Designing a minibinder against an ester cyclase

The target is an ester cyclase from the Terrabacteria group, possibly a single domain of the protein.

Target sequence: MAGNESRNKETVRRFYEEVANQGRLELIDEMAVPDHVEHNPFPQQSQGAEGLKQRVTMVRAAFNPRFTIEHLIAEGDQVAVMWSNRGTHVGDWFGFAPTGKEINTHGVDIHLLRDGRLAEHWDVVDLLDFLTKVGVLPTPPATARSQR

Starting binder: YEGKIEYLRYTLKQAIMISDDTVREFEAVVEIMIEEEEENAEDDDDEQFIEDLKDLLRDIREYLQ

Predicted complex (target, then binder):
């Protein structure tokens, strides 16, 4: 059990460092199962390992990302990652024209692994905060934001 | 425009997972977007985008009820 968790952490760490940060998309063929399941797909993102490649390609083209793993916790076949991403909005993102602004986004990913390979993915990302700060969405007046 | 609306609906799904406060903030953002788009609309594509934003706003409000 502990050996599986260490292997799973290493697979996940390599995904962020080598695939997301460096663009080595070919590694997905060995790191993920072909029938990988995305539970929070981007619009028009395909399922499977090919969908994962598509997702990474889209993020890299728009933001030139640099992911940092802030926390990494494994239990059984699951790995949770709290990450930050520093990049620059340099490409189109679903029709939002590039702003040239630096991004600093945060999120949490959960990966389920099967035999040491990425099998399923969920995430939660504070997208509204990100999109307003980069300037592609307007920021409401402070009064509207505080009306809770 | 079609990509923007799809992504804004994805943004709603993420906001729902965070909190109702985040969804209320998104409601306010979409309201401003509609106002700005209405001021700048020039053609049928612009008008369709406005209608899509209004549909999104209605869905946000229904969720919050």
């Amino acid at each position: 059990m502990a050996g599986n968790e260490s292997r799973n952490k290493e697979t996940v760490r390599r995904f962020y460092e080598e695939v997301a940060n460096q663009g080595r998309l070919e590694l997905i063929d060995e790191m993920a199962v072909p029938d990988h399941v995305e539970h929070n797909p981007f619009p028009q993102q395909s399922q499977g390992a090919e969908g994962l490649k598509q997702r990474v390609t889209m993020v890299r083209a728009a933001f030139n990302p640099r992911f940092t793993i802030e926390h990494l916790i494994a239990e059984g076949d699951q790995v949770a990652v709290m990450w930050s991403n520093r990049g620059t909005h340099v490409g189109d993102w679903f029709g939002f024209a590039p702003t040239g602004k630096e991004i600093n986004t945060h999120g949490v990913d959960i990966h389920l692994l099967r035999d040491g390979r990425l099998a399923e993915h969920w995430d939660v990302v504070d997208l509204l905060d990100f999109l307003t700060k980069v300037g592609v969405l307007p920021t409401p007046p402070a009064t509207a934001r505080s009306q809770r | 425009y079609e990509g923007k609306i799809e992504y804004l609906r994805y943004t709603l799904k993420q906001a729902i997972m965070i909190s109702d406060d985040t969804v209320r903030e998104f409601e306010a953002v979409v309201e401003i977007m509609i106002e700005e788009e209405e001021e700048n609309a020039e053609d049928d594509d612009d008008e369709q985008f406005i209608e899509d934003l209004k549909d999104l706003l209605r869905d946000i409000r229904e969720y919050l009820q």

All structures and binding outcomes here are computed predictions, not laboratory measurements.

Problem: The starting binder is the first template, meaning the best design so far, against which each step is judged. What do Y7N, Y10F and T11I in helix 1 do?

Solution: Predicted affinity is far lower. N7 loses the tyrosine's contacts with target P43 and L131, and F10 lacks the hydroxyl to hydrogen-bond with the target's N40 backbone. I11 fits more closely against target L127, L128 and L131, but any gain is apparently outweighed. The template stays.

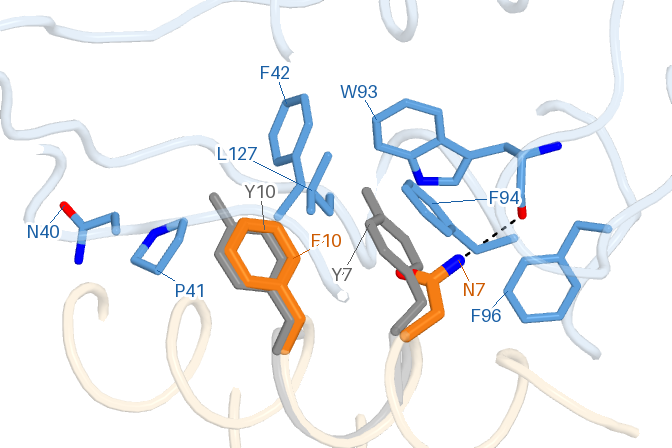
Y10F and Y7N near target N40, W93 and F94, with old side chains gray, new ones orange and target residues blue. Each close-up shows one of several predicted models, with close polar atoms joined by dashes; the text counts only contacts that most of the models share.

Problem: How do M17L in helix 1 and A28P in helix 2 fare?

Solution: The pair is predicted to be neutral and is not kept. L17 rests on target V124 as methionine does, and P28 takes over alanine's contact with target P140. Similar nonpolar contacts plausibly explain the similar result.

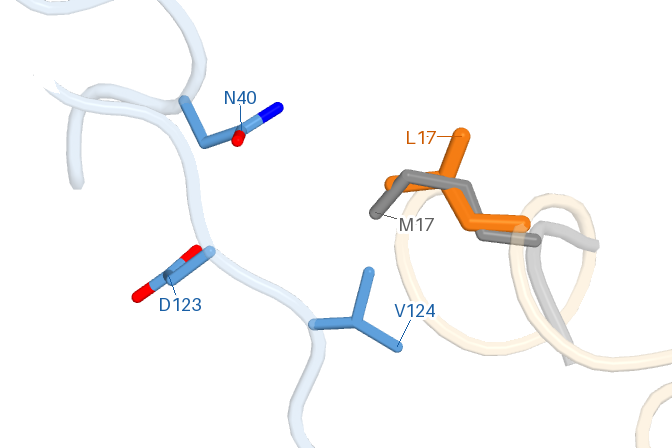
M17L beside target N40, D123 and V124.

Problem: What follows from E6Y and Y7H in helix 1?

Solution: The variant ranks worse and is dropped. Y6 still meets target P43 but forfeits glutamate's hydrogen bond to target Q44. H7 keeps a hydrogen bond to target W93 and reaches F96 and L127, yet leaves P43. The lost bond or the more polar ring at 7 could be responsible.

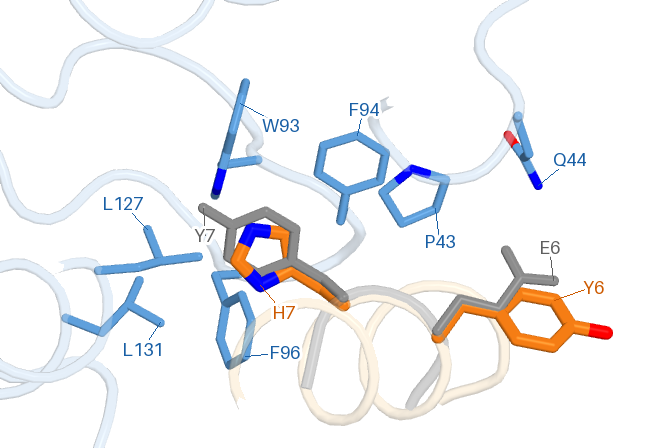
Y7H and E6Y among target P43, Q44, W93 and F94.

Problem: Do D21G and R24K in helix 2 make a difference?

Solution: The calculation sees little change, so the template stands. Binder D21 only grazes target R148, while binder R24 lies against it, positive charge beside positive charge. Neither replacement holds a steady target contact, suggesting that this edge contributes little.

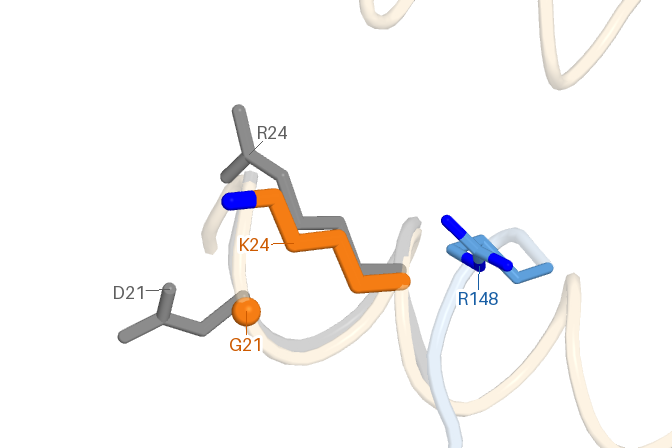
R24K and D21G near target R148.

Problem: And if R24K comes with E36D, also in helix 2?

Solution: This too is predicted to be neutral and is left behind. K24 again leaves target R148, and the shorter D36 loses a faint contact with target P138. Binder E25 gains a salt bridge with R148, with no evident net benefit.

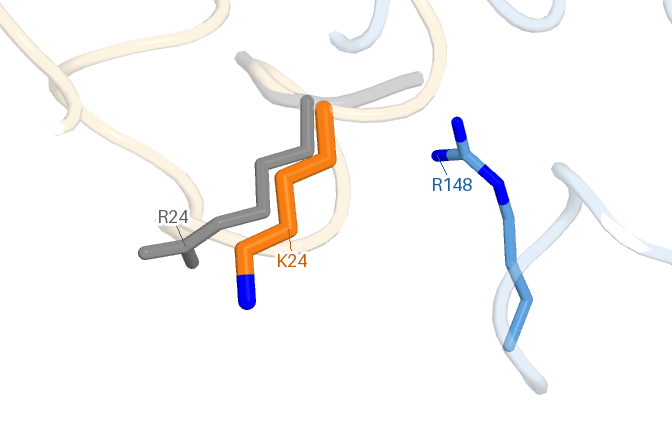
R24K near target R148.

Problem: What happens with Q14K in helix 1 and R24P in helix 2?

Solution: The variant is predicted to bind more weakly and is rejected. K14 forms a salt bridge with target D123 and bonds to its backbone, giving up glutamine's bond to the V125 backbone. P24 only brushes target A144, and binder Y10 loses its bond to target N40. Proline, lacking a backbone NH, may disturb the helix, but this step cannot separate the two mutations.

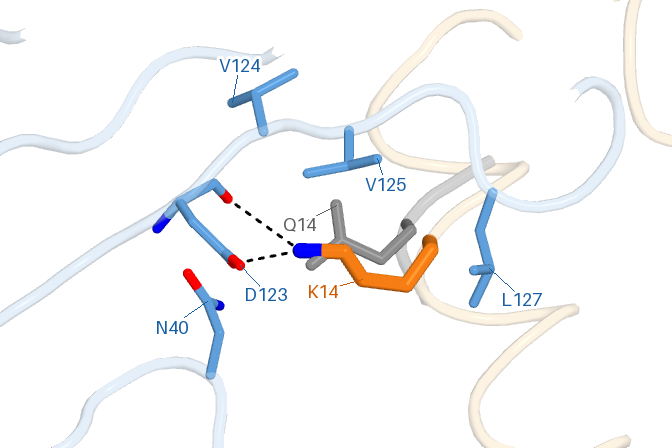
Q14K beside target D123, V125 and L127.

Problem: How does helix 1 take Y10Q and I18Y?

Solution: The calculation strongly disfavors them, and neither is kept. Q10 bonds to the target's P41 backbone but abandons the ring's broad contact with N40 through P43 and L127. Y18 adds a bond to the target's D126 backbone, while binder E6 and Q14 lose theirs to target Q44 and D123. The new bonds seem a poor trade.

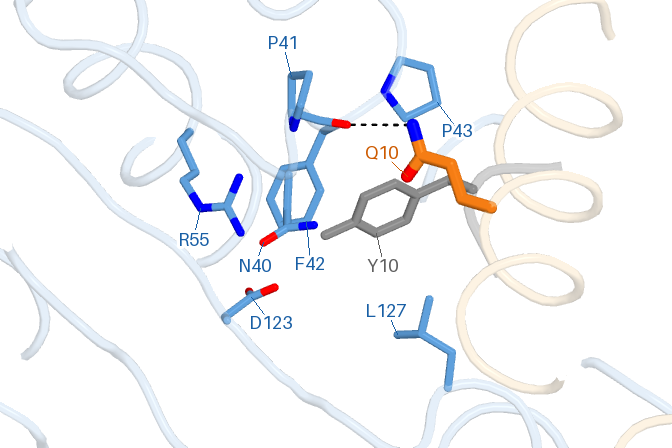
Y10Q near target N40, P41, F42 and P43.

Problem: What about Q14L in helix 1 with E25V in helix 2?

Solution: Predicted affinity drops steeply, leaving the template in place. L14 still touches target L127 but cannot hydrogen-bond to D123 or V125, which probably leaves polar groups unsatisfied. V25 retreats from target L128 and R145, and binder Y10 again loses its bond to target N40.

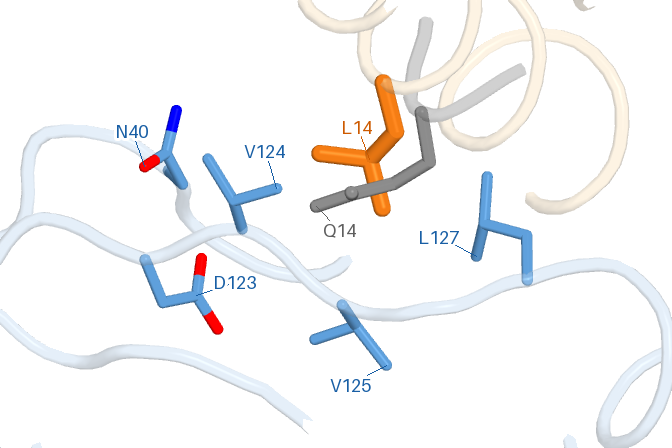
Q14L beside target D123, V125 and L127.

Problem: Where do G3W and K4W in helix 1, with V29M in helix 2, lead?

Solution: They are predicted to be strongly deleterious and are discarded. W3 reaches target Q44 and F94, and M29 adds target L128. W4 bonds to the target's G95 backbone but loses the backbone bond with F94. Binder L8 leaves target F96 and L137, and binder Y10 loses its hydrogen bond, so the added bulk may be unseating helix 1.

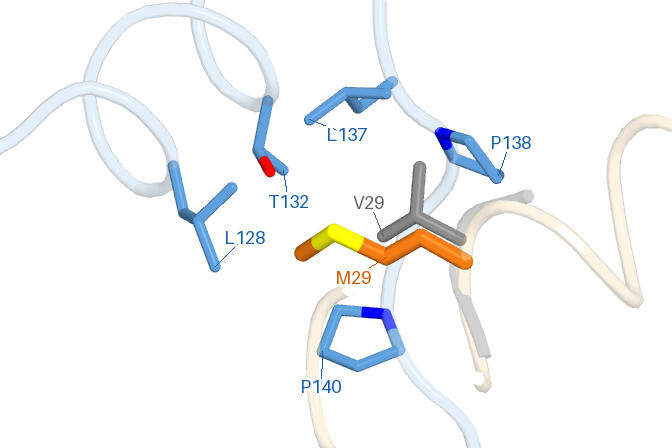
V29M among target L128, L137, P138 and P140.

Problem: What is the effect of K4Q, Y7M and Q14K, all in helix 1?

Solution: This variant is predicted to bind more tightly and becomes the template. Q4 keeps the backbone bond with target F94 and adds a bond to the G95 backbone. M7 gives up tyrosine's bond to target W93 but lies against P43, W93, F94 and F96, an oily patch that plausibly suits a flexible nonpolar chain. K14 again pairs with target D123. No mutation can be credited alone, though the earlier setback with Q14K now looks dependent on its company.

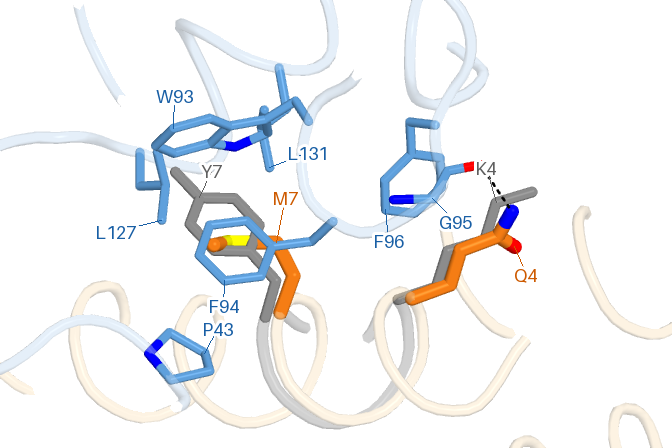
Y7M and K4Q against target W93, F94, G95 and F96.

Problem: How do M17Q in helix 1 and A28E in helix 2 compare with this template?

Solution: The calculation favors them, and both are carried forward. Q17 exchanges methionine's contact with target V124 for a hydrogen bond to the D123 backbone, which the leucine tried earlier could not offer. The longer E28 rests on target P140, which alanine only skims in the template. Either change may supply the gain.

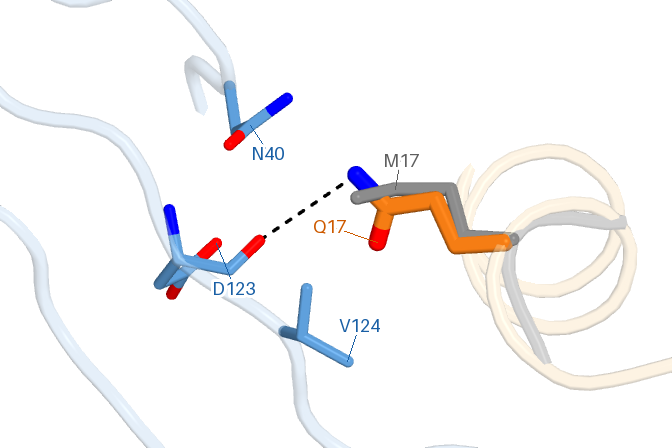
M17Q beside target N40, D123 and V124.

Problem: What comes of M7L and L8V in helix 1, with I32H in helix 2?

Solution: Predicted affinity is lower, so the template holds. L7 meets the target's aromatic patch and L131 but misses P43, and the shorter V8 hardly reaches target F96 and L137. H32 keeps contact with target P138 and P140, though with a more polar surface. Side-chain reach seems to matter even among nonpolar residues.

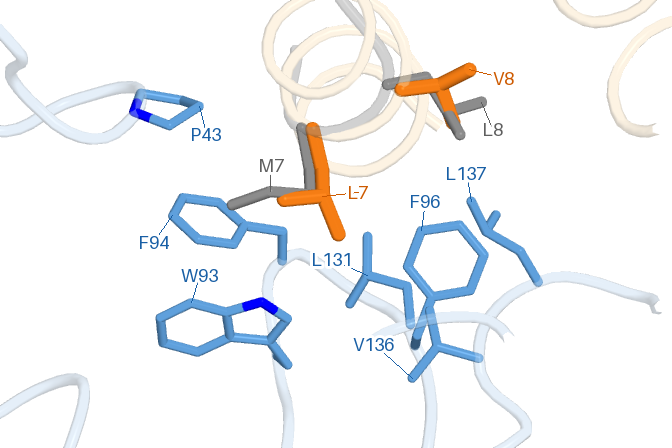
M7L and L8V near target P43, F96 and L137.

Problem: How do E6I and Y10T in helix 1 and I32P in helix 2 fare?

Solution: The variant ranks far worse and is set aside. The calculation cannot place it reliably, so its contacts are unknown. It removes the binder's hydrogen-bond partner for target Q44 and the ring beside target P41 to P43, and puts proline in a helix where isoleucine meets target P138 and P140. Any of these could be costly.

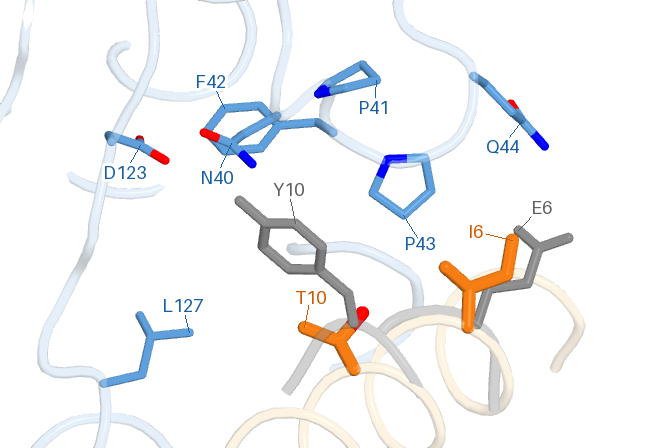
Y10T and E6I near target N40, P43 and Q44.

Problem: What if helix 1 takes Q4M, M7Y and Q17M?

Solution: Binding is predicted to be much weaker, and the template is retained. M4 and M17 lose the glutamines' bonds to the target's G95 and D123 backbones. Y7 regains its bond to target W93 and touches more of the surrounding patch, but the binder shifts, and its Y10 loses hold of target N40 and L127. Richer contact at one position need not mean a better interface.

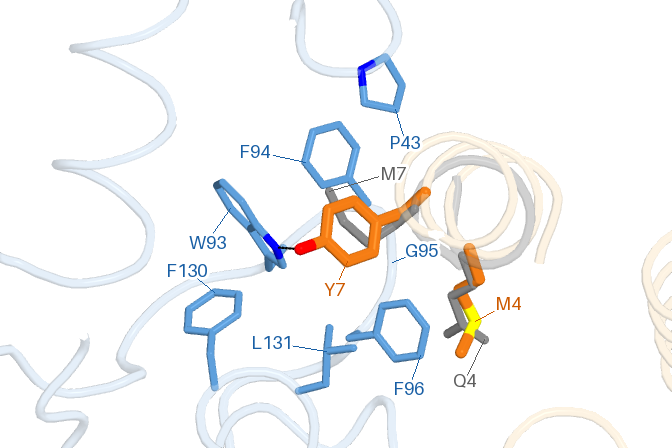
M7Y and Q4M against target W93, F94, G95 and F96.

Problem: What do Y10F in helix 1 and V29S in helix 2 bring?

Solution: They are heavily disfavored by the calculation and go no further. F10 preserves the ring contacts but not the bond to the target's N40 backbone. S29 bonds to the target's P138 backbone, giving up valine's nonpolar fit against L137, P138 and P140. Both steps containing Y10F fare badly, which implicates the hydroxyl without isolating it.

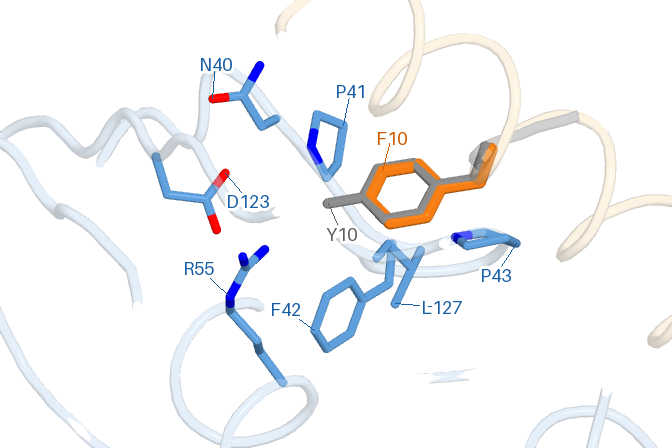
Y10F near target N40, P41, F42 and P43.

Problem: How does the design respond to T11M and K14R in helix 1?

Solution: It ranks far worse, so neither is adopted. M11 stretches to target L131 and L137 but leaves L127. R14 keeps the salt bridge with target D123 and adds contact with N40. Meanwhile binder Q17, I18 and T22 lose their links to target D123, D126 and L128 respectively, hinting that the larger side chains push their neighbors away.

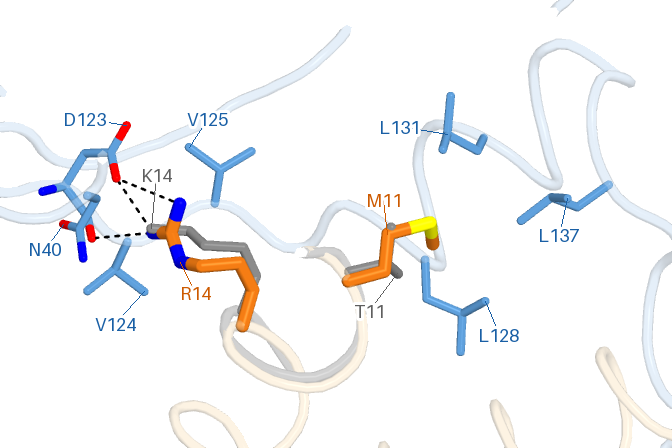
K14R and T11M near target D123, L128 and L131.

Problem: What results from Y10A in helix 1 and F26W in helix 2?

Solution: The pair is predicted to be severely deleterious and is rejected. No dependable binding position emerges, so the explanation is conjecture. Alanine offers neither tyrosine's ring nor its hydroxyl, and tryptophan may be too large where phenylalanine meets target L128.

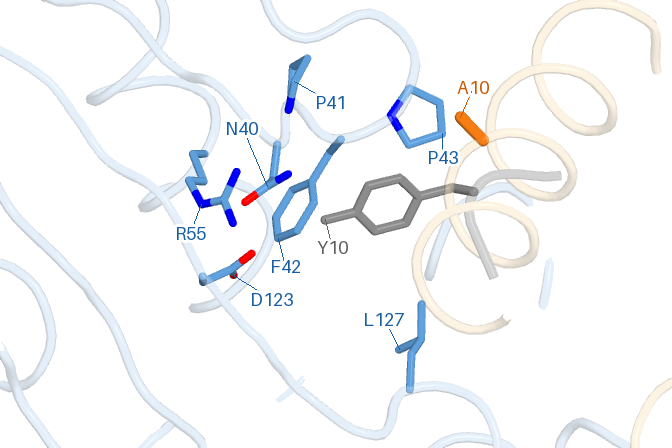
Y10A, laid onto the template's pose, near target N40, P41 and F42.

Problem: How do T11V in helix 1 and T22K in helix 2 turn out?

Solution: Predicted affinity is higher, and this becomes the template. V11 touches target L127 and L128 as threonine does, with a methyl replacing the hydroxyl, which should suit two leucines at little change in size. K22 keeps contact with target L128 and adds a salt bridge with D126. The credit cannot be divided between them.

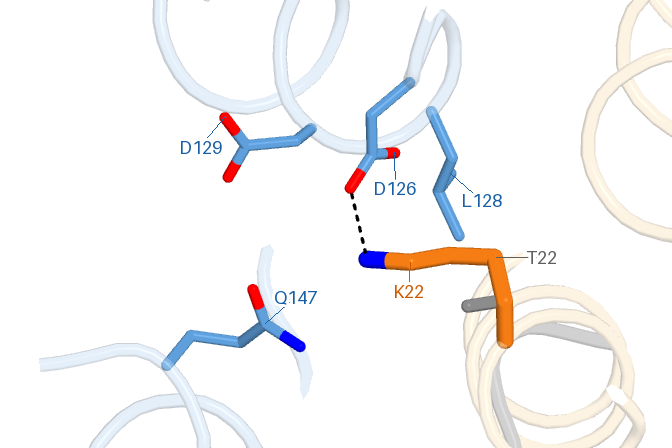
T22K beside target D126, L128 and D129.

Problem: What happens with M7K in helix 1 and E25V in helix 2?

Solution: The variant is predicted to bind far more weakly and is not kept. K7 bonds to the target's F94 backbone but leaves P43, W93, F96 and L131, probably because a charge suits that patch poorly. The binder shifts, and its Q4 loses the bonds to target F94 and G95. V25 touches target L128 and T143, and may share the blame, having appeared in an earlier large loss.

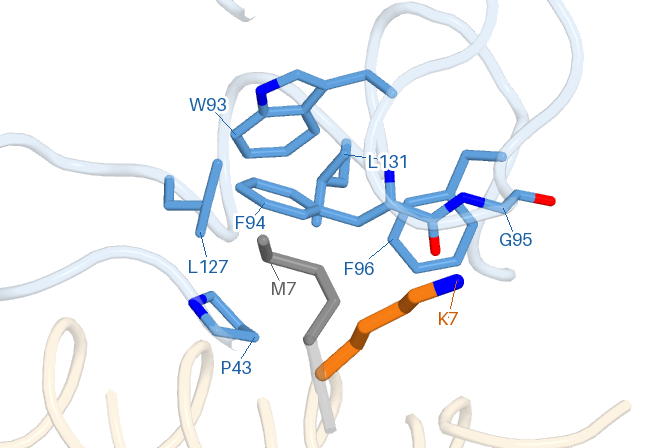
M7K among target P43, W93, F94 and F96.

The best design overall carries K4Q, Y7M, T11V, Q14K, M17Q, T22K and A28E. It ranks far better than the start, and its interface is predicted with confidence.

Final binder: YEGQIEMLRYVLKKAIQISDDKVREFEEVVEIMIEEEEENAEDDDDEQFIEDLKDLLRDIREYLQ

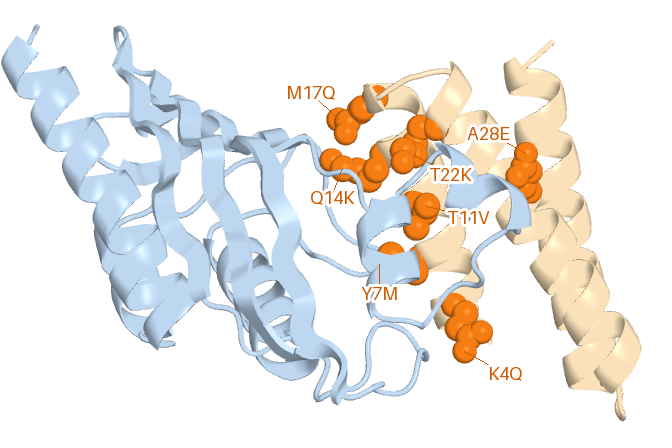
The final complex, with the target pale blue, the binder pale orange and side chains that differ from the start as orange spheres.

What does this target want from a binder? Bearing in mind that mutations always came in groups, the predictions favor tyrosine at binder position 10, its ring against target P41 to P43 and L127 and its hydroxyl bonded to the N40 backbone. They favor well-fitted nonpolar side chains nearby: methionine at 7 and leucine at 8 for the target's patch of W93, F94, F96 and L137, and valine at 11 for target L127 and L128. From helix 2, F26 covers target L128, while V29, I32 and M33 line the target's loop from L137 to P140, with E28 resting on P140.

Around this core, the predictions favor lysines at binder positions 14 and 22 for target D123 and D126, glutamines at 4 and 17 for the target's G95 and D123 backbones, and glutamate at 6 for target Q44. They disfavor variants that replace Y10, put a charge at 7, shorten 8, make 14 nonpolar or 29 polar, place valine at 25, or add bulk that displaces established contacts.